# Fitting a nanobody to UPF0102 protein A2392_02100

The surface that our nanobody covers on its target, UPF0102 protein A2392_02100, has two parts. One is a helix that displays charged, polar and hydrophobic side chains. Beside it runs a strand whose backbone is open to hydrogen bonding.

Target sequence: MPKKQENKKTGDLGEEIAAKYLKNKGFSIVERNYRKKWGEIDVIARLSTEISIEAGKMGKNKQIGDVSYETGERIHFVEVKSVSYETKQMLELAVSHETYRPEERVDDFKLNQIRKAVETWIIEHNWCGEIQIDVIAVRMVPREKYATVKYIPNVIAE

Starting nanobody (VHH): EVQLLESGGGEVQPGGSLRLSCAASGFTISSYLMSWYRQAPGKQREWVSEIDSGGSTNYAESVKGRFTISRDNAKNTLYLQMSSLRAEDTAVYYCAKETLGDGGEYYFHWGQGTLVTVKP

This is the structural model for those sequences.
């Protein structure tokens, strides 16, 4: 079994990498490191969409003179998880052989902390749209100056 | 093999200027997103600036208006022109290549860094 290592130092770089990944996928970064006593959110992002006409209701929908709801704007609250490996080979072996991948999950305790922070953010910003909680796993090989990203959307069904 | 070699760091007084260079080999810099990062002593590494394959640039708020990223495609070299330097700009500066891989994976490669010291 290849060994993997967690390193707080690489976690900071991991958040930068995750933010860059999101931008490259069309997200706009709304805020980073949103912190409260009861919880924190690593990255807050939204897809960059513009609806320049009244027809943009019901998601990317249009407005037909009268109706406008469920416009489709969604805020993504992203938890970033970083894991370090000694070599690219060890990273590749771990990805191909592991069946349990804790870096792709959020335990119940952390999820509750994230939910509290999300609720606070929604109130502070008067957000009325959809929300979603996602995970980004960043796998790093610091010795080889290399990292990869895996995006796990919607880790919360309710 | 991707290689990135930063140079141009040194000591400078507040308000001064420096130009960092990042010589790239093993790939064509104009085909990728190229970035600068920095890490101050005892602090976390942070993104500074980027230039994409189309030449569009972006900057961290803390350096906007003072730093300019650019590249010379003929020399395969990335630059960071720093002006109006402050003590808080003291850091090791790193050049990075960013690549979106197959299957949605995202790859970063970075160099060894060059030290910039702004005297108090």
């Amino acid at each position: 079994m290849p060994k993997k290592q967690e390193n707080k130092k690489t976690g900071d770089l991991g958040e930068e990498i995750a933010a860059k990944y999101l931008k490259n996928k069309g997200f706009s970064i709304v805020e980073r490191n949103y912190r409260k006593k009861w919880g924190e959110i690593d990255v807050i992002a939204r897809l960059s969409t513009e609806i320049s006409i009244e027809a943009g209701k019901m998601g990317k929908n249009k407005q037909i003179g009268d109706v406008s709801y469920e416009t489709g704007e969604r805020i993504h609250f992203v938890e970033v998880k970083s894991v370090s490996y000694e070599t690219k080979q060890m990273l590749e072996l771990a990805v191909s052989h592991e069946t349990y991948r804790p870096e792709e999950r959020v335990d119940d305790f952390k999820l509750n902390q994230i939910r509290k922070a999300v609720e606070t953010w929604i109130i502070e910003h008067n957000w009325c749209g959809e929300i979603q909680i996602d995970v980004i796993a960043v796998r790093m090989v610091p010795r080889e100056k290399y990292a990869t990203v895996k995006y796990i959307p919607n880790v919360i069904a309710e | 093999e991707v290689q990135l070699l930063e140079s141009g760091g040194g000591e400078v007084q507040p308000g001064g200027s420096l130009r960092l260079s990042c010589a790239a080999s093993g790939f064509t810099i104009s085909s990728y997103l190229m970035s600068w990062y920095r890490q101050a002593p005892g602090k976390q590494r942070e993104w500074v600036s980027e230039i994409d394959s189309g030449g569009s640039t972006n900057y961290a708020e803390s350096v906007k208006g003072r730093f300019t990223i650019s590249r010379d495609n003929a020399k395969n070299t990335l630059y960071l022109q720093m002006s109006s330097l402050r003590a808080e700009d003291t850091a090791v500066y790193y050049c990075a290549k960013e690549t979106l891989g197959d299957g949605g994976e995202y790859y970063f490669h970075w160099g060894q860094g060059t030290l910039v010291t702004v005297k108090p």

Every structure here, and the effect of every replacement, is computed rather than measured. Residues are numbered sequentially along each chain, without an antibody numbering scheme.

The helical part includes target E16, I17, K20, Y21, N24 and K25, and the strand runs from target K145 to V149. In the starting model, the nanobody's CDR3 loop lies along the strand and reaches the helix, where CDR2 and framework residues join it. Each mutant is made from the baseline, the best design so far, and compared with it.

## 1. L33->G

Problem: What does L33->G do to the predicted strength of the complex?

Solution: It weakens it. Binder L33, in CDR1, only grazes target N24, yet with glycine the nanobody cannot be placed reliably. So light a contact hardly explains the loss. Perhaps leucine supports neighboring binder side chains, or glycine makes the backbone too flexible.

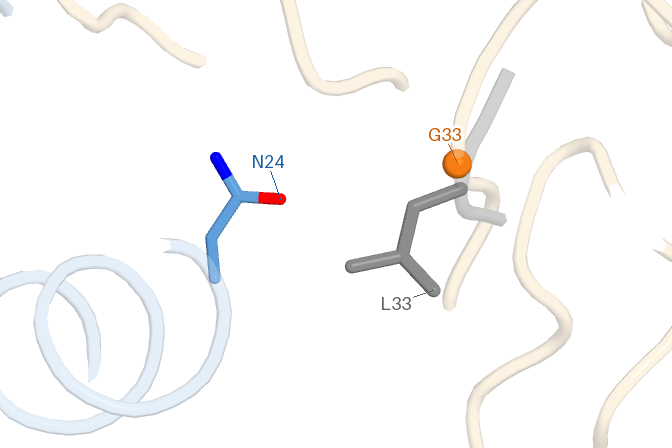
L33->G near target N24, with the old side chain in gray, the new residue in orange and the target in blue. These views use one predicted model apiece and draw its polar contacts as dashes; the description keeps to bonds found in a majority of the models.

## 2. G104->K

Problem: Would G104->K be preferred over the baseline for engaging the target?

Solution: No, neither is predicted to bind better. Binder G104, in CDR3, brushes target Y21 and V149. With lysine, a backbone hydrogen bond forms to target Y21 and contacts appear elsewhere, including binder W110 against target A147. Added contacts need not add up to an advantage, and we keep glycine.

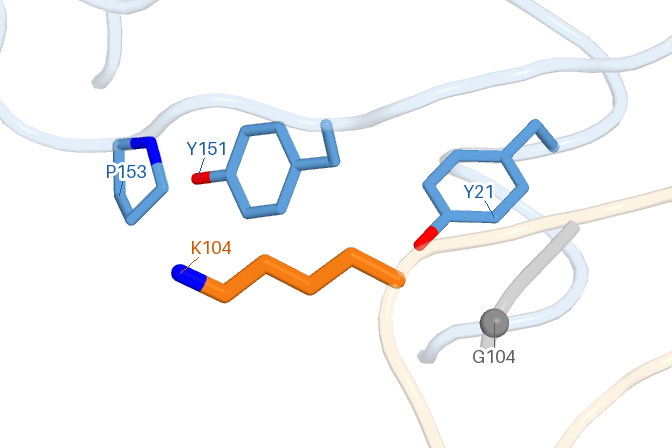
G104->K with target Y21, Y151 and P153.

## 3. S35->N

Problem: In which bin does S35->N belong: stronger binder, weaker binder or no change?

Solution: No change is predicted. Binder S35, in CDR1, just reaches target K20, and asparagine turns that touch into a hydrogen bond. The lysine already has salt bridges with binder E50 and E98, so another polar partner may offer it little. Serine stays.

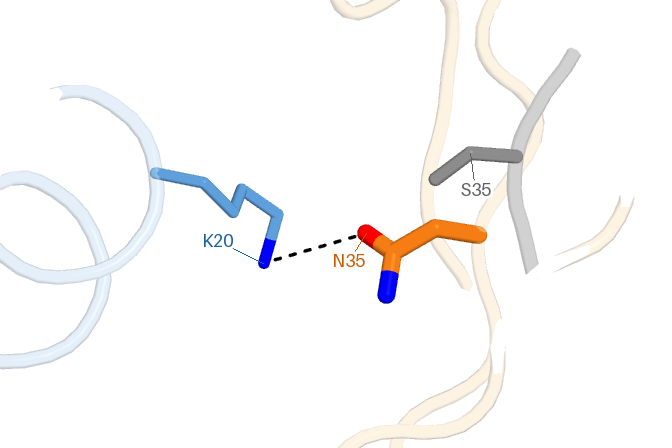
S35->N beside target K20.

## 4. S35->Q

Problem: Is binding lost with S35->Q?

Solution: Yes, predicted binding declines. Where serine sat lightly against target K20, glutamine leaves us with no dependable model of the complex. Asparagine carries the same amide and is tolerated, so the extra length of glutamine may crowd the space around the lysine.

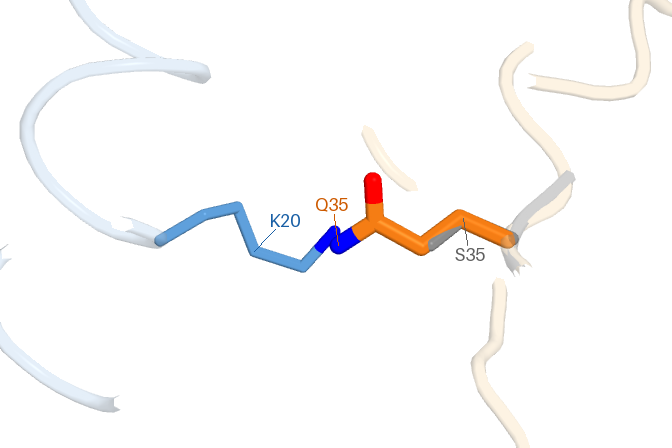
S35->Q near target K20, with the mutant laid onto the baseline's pose.

## 5. N58->K

Problem: How does N58->K affect the modelled strength of the complex?

Solution: It strengthens it. Neither asparagine nor lysine at this CDR2 position keeps a contact with the target. Elsewhere, binder E98 gains a hydrogen bond to target N24, while binder F108 and W110 settle against target V149 and A147, respectively. The same contacts appear with S35->N to no benefit, so they do not explain the gain. K58 joins the baseline.

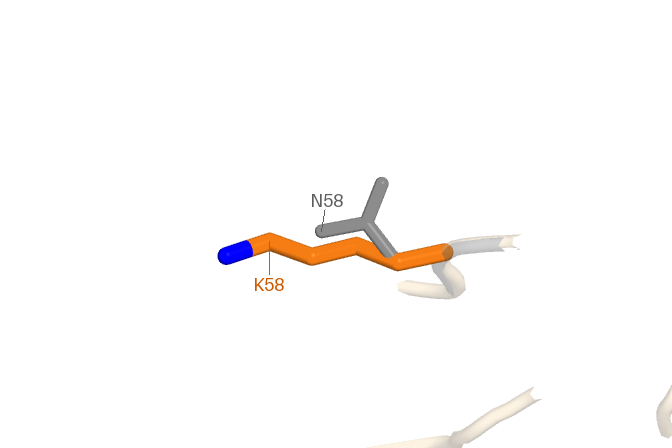
N58->K, with the earlier binder laid onto the mutant's pose and no target residue near enough to draw.

## 6. L100->E

Problem: Would we choose L100->E over the baseline to engage the target?

Solution: Yes, it is predicted to bind better. Binder L100, in CDR3, skims target K25 and has no way to complement its positive charge. Glutamate forms a salt bridge with that lysine, the likely source of the gain. The baseline now carries K58 and E100.

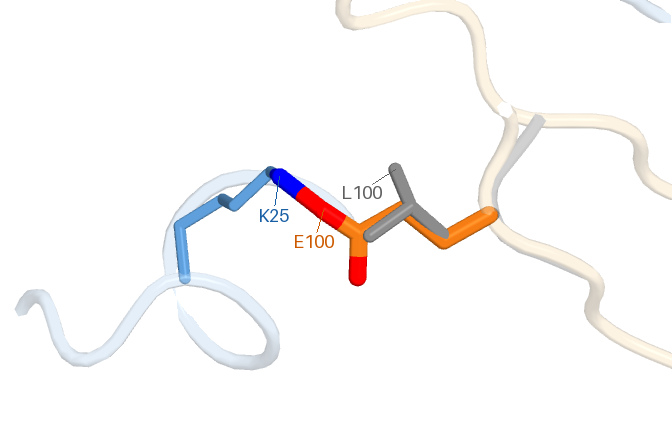
L100->E beside target K25.

## 7. F108->D

Problem: Does F108->D sort as a stronger binder, a weaker binder or no change?

Solution: A much weaker binder is predicted. Binder F108, in CDR3, pairs its backbone with that of target A147, and its ring has lain against target I17 and K20 from the start. With aspartate, no convincing arrangement emerges. Aspartate could make the same backbone bond in principle, so the trouble is probably a small, charged group where a large, nonpolar one fits.

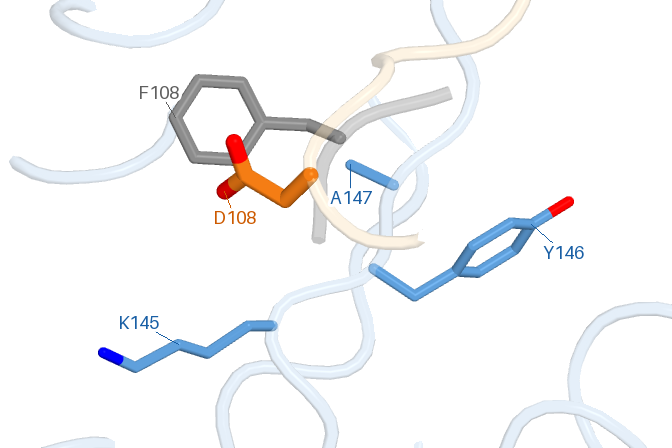
F108->D with target K145, Y146 and A147.

## 8. T99->D

Problem: Does T99->D cost us binding?

Solution: No, predicted binding is preserved. Binder position 99 lies in CDR3 between E98 and E100, which both pair with target lysines, but neither threonine nor aspartate holds a contact there. An acid apparently earns nothing just by being near in sequence to useful ones. We keep threonine.

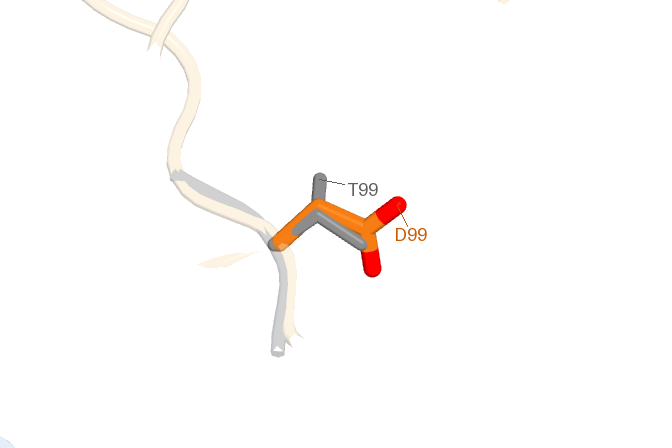
T99->D, with no target residue close enough to show.

## 9. E50->L

Problem: What happens to the computed strength of the complex with E50->L?

Solution: It falls sharply. Binder E50, in CDR2, makes a salt bridge with target K20, and the leucine mutant finds no well-defined position on the target. That lysine is surrounded by binder W47, E98 and F108. Enclosing a charge is costly, and removing one of its counter-charges probably makes it more so.

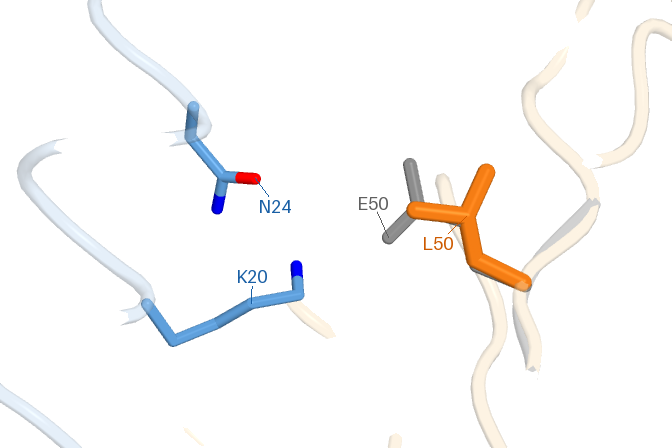
E50->L with target K20 and N24, the mutant superimposed on the baseline's pose.

## 10. G103->T + H109->I

Problem: Would G103->T + H109->I be favored over the baseline?

Solution: No, the baseline is predicted to bind better. Both replacements are in CDR3. Binder position 103 has no lasting target contact before or after, and isoleucine at 109 rests on target Y146 as histidine does. The contacts leave the loss unexplained, and we cannot assign it to either replacement alone.

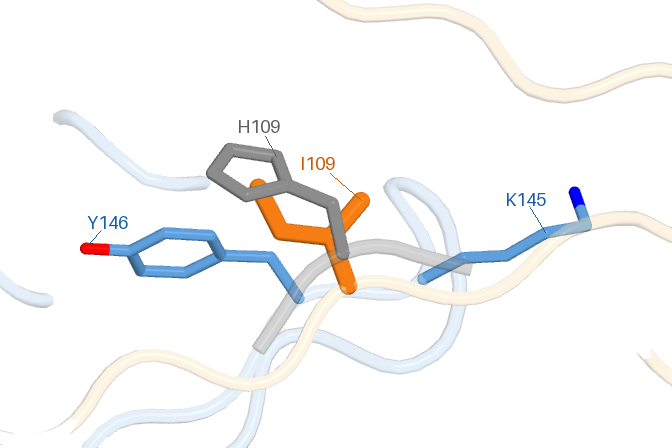
H109->I with target K145 and Y146.

## 11. Y106->V

Problem: Where would you file Y106->V: stronger, weaker or unchanged?

Solution: Far weaker, by prediction. Binder Y106, in CDR3, spans helix and strand, lying against target Y21, N24 and V149 and hydrogen bonding to N24. Valine keeps the contact with Y21 and the backbone pairing with V149, but loses the rest. Backbone pairing thus seems insufficient without the reach of the ring and its hydroxyl.

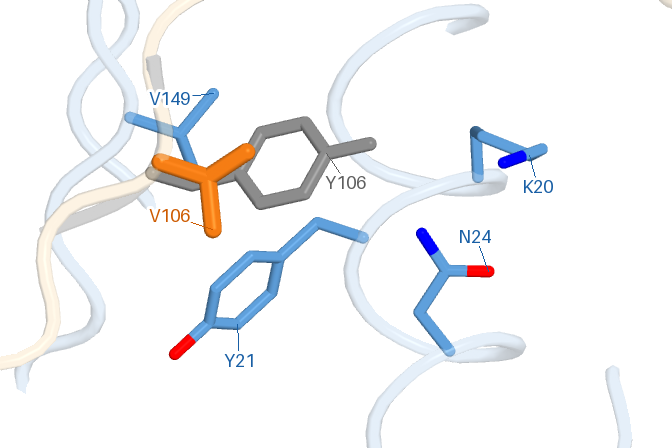
Y106->V among target K20, Y21, N24 and V149.

## 12. L33->T

Problem: Is any binding given up with L33->T?

Solution: Yes, binding is expected to decline. Binder L33 now lightly touches target K20 and N24, whereas threonine holds on to neither. Binder Y37 gains contact with target E16, which does not make up the difference. Since glycine also does worse here, the nonpolar bulk of leucine may help shape this edge of the interface.

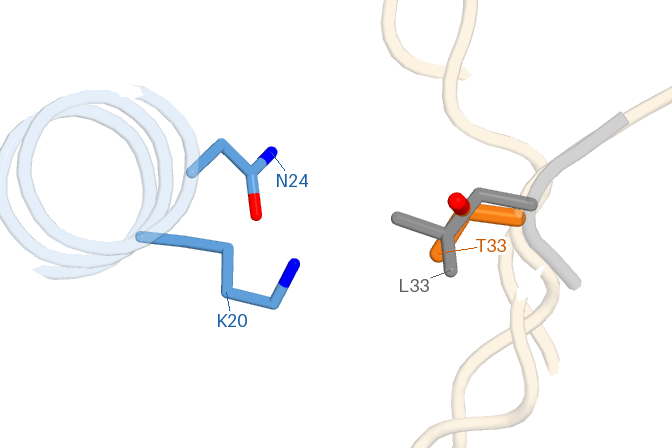
L33->T near target K20 and N24.

## 13. T57->I + E100->L

Problem: What does T57->I + E100->L do to the predicted strength of the complex?

Solution: It weakens it greatly. Binder position 57, in CDR2, has no consistent target contact with either side chain. Returning position 100 to leucine removes the salt bridge to target K25 and puts nothing steady in its place. That plausibly contributes, but T57->I is not tested alone and may share in so large a drop.

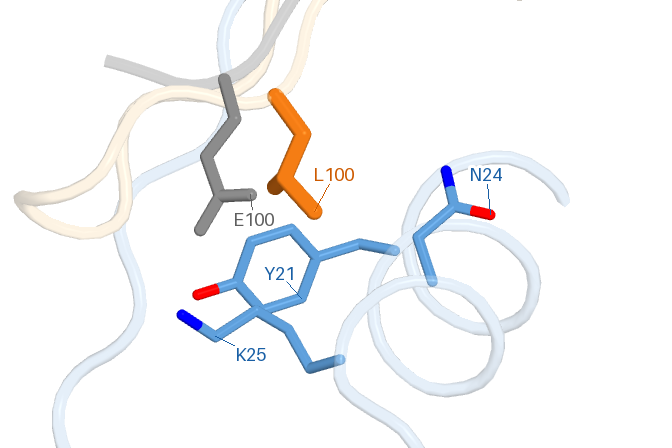
E100->L with target Y21, N24 and K25.

## 14. G103->S + Y107->T

Problem: Would G103->S + Y107->T be preferred to the baseline?

Solution: Yes, the model has it binding better. In CDR3, serine at 103 makes no stable target contact, just like glycine. Binder Y107 lies against target Y146 and T148, and threonine keeps only Y146, while binder W110 gains contact with target I17. Threonine favors extended backbones and may suit a segment paired with a strand, but either replacement could be responsible. Both join the baseline.

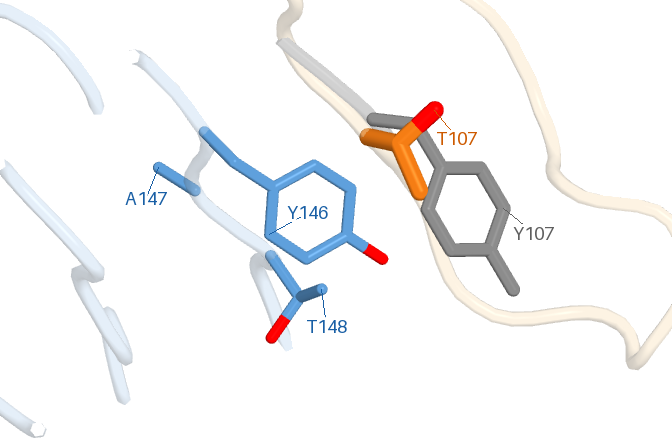
Y107->T along target Y146, A147 and T148.

## 15. T99->N + E100->L

Problem: Which bin takes T99->N + E100->L: stronger, weaker or no change?

Solution: No change in predicted binding. Binder position 99 still has no regular partner, and leucine at 100 trades the salt bridge with target K25 for contact with target N24. Binder Y106 shifts its packing from target N24 to V149, and binder W110 from target I17 to L13, which binder R45 also meets. This repacking may offset the lost charge pair, whose value seems to depend on its surroundings. The baseline keeps T99 and E100.

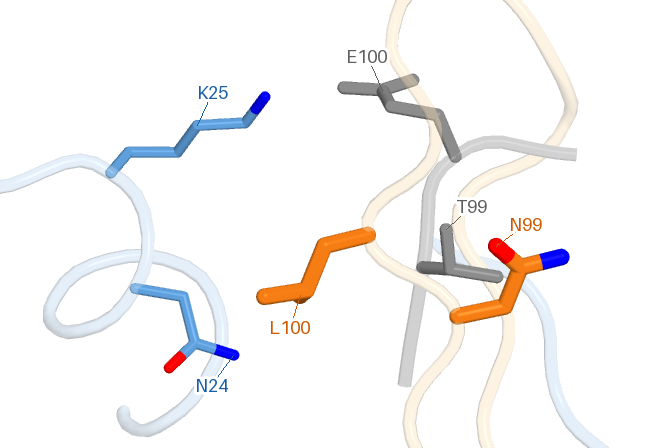
T99->N + E100->L with target N24 and K25.

## 16. E100->G

Problem: Is binding lost with E100->G?

Solution: Yes, computed binding declines. Glycine gives up the salt bridge to target K25 and has no side chain to pack instead. Binder R45 and W110 again meet target L13, W110 leaves target I17, and binder W47 gains a backbone hydrogen bond to target E16. These adjustments apparently fall short of what glutamate provides.

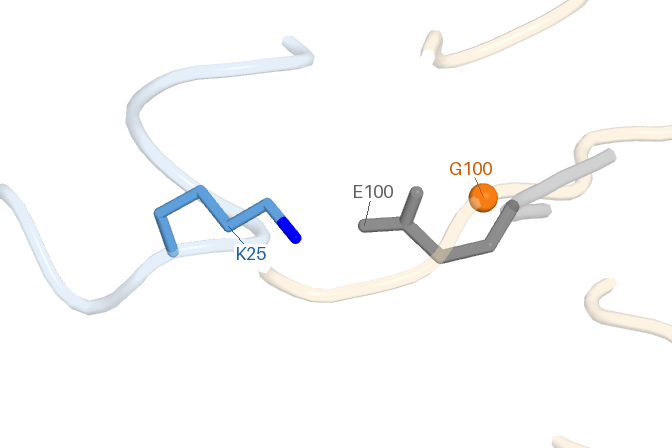
E100->G beside target K25.

## 17. E50->T

Problem: How does E50->T change the expected strength of the complex?

Solution: It weakens it severely. Threonine still hydrogen bonds to target K20, but the salt bridge is gone. Binder Y106 also stops packing against target N24, and binder F108 against target K20 and V149. With both a nonpolar and a neutral polar replacement faring so poorly, position 50 probably needs the charge of glutamate, and perhaps its reach.

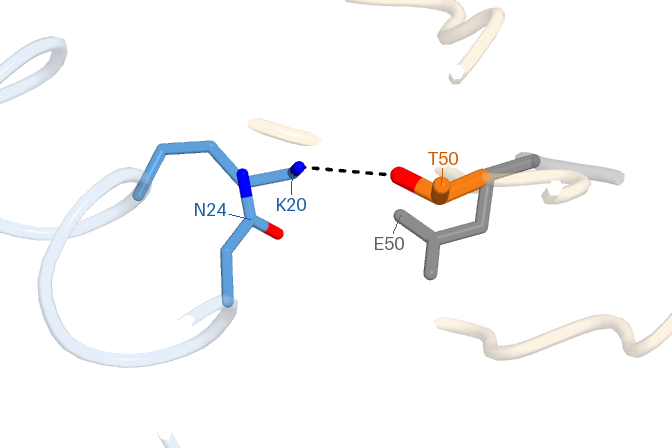
E50->T with target K20 and N24.

## What the target wants

The best design overall is mutant 14, which carries N58->K + L100->E + G103->S + Y107->T. It is predicted to bind far better than the starting nanobody, although its modelled interface is only moderately certain.

Final nanobody: EVQLLESGGGEVQPGGSLRLSCAASGFTISSYLMSWYRQAPGKQREWVSEIDSGGSTKYAESVKGRFTISRDNAKNTLYLQMSSLRAEDTAVYYCAKETEGDSGEYTFHWGQGTLVTVKP

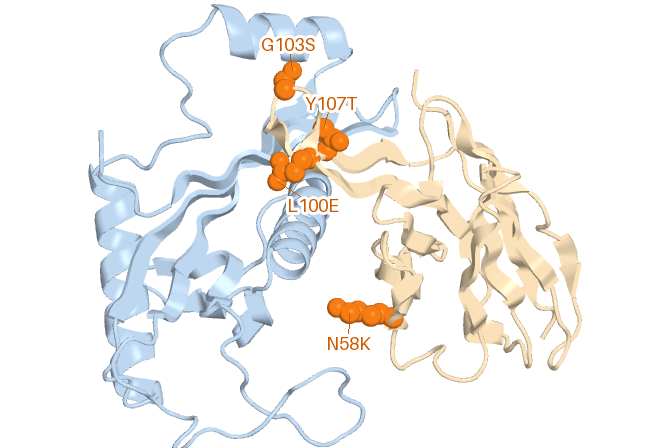
The whole final complex, with the target in pale blue, the binder in pale orange and side chains that differ from the start as orange spheres.

On the helix, the predictions favor acids that reach the target's lysines. Binder E50 and E98 pair with target K20, and both replacements of E50 are very costly, while E98 is untested. Glutamate is also favored at binder position 100, opposite target K25, although leucine matches it when accompanied by N99.

Along the strand, they favor backbone pairing of binder Y106, F108 and W110 with target V149, A147 and K145, respectively, with the aromatic side chains reaching over to the helix. The mutants support large rings at 106 and 108, while the case for W110 rests on contacts alone. Binder K58, and S103 together with T107, are favored too, for reasons the contacts do not settle.

The predictions argue against removing the charge at binder position 50, exchanging the rings at 106 or 108 for small side chains, shrinking L33, or lengthening position 35 to glutamine. Above all, they favor a binder that meets the helix's lysines with glutamates and lays aromatic rings between helix and strand.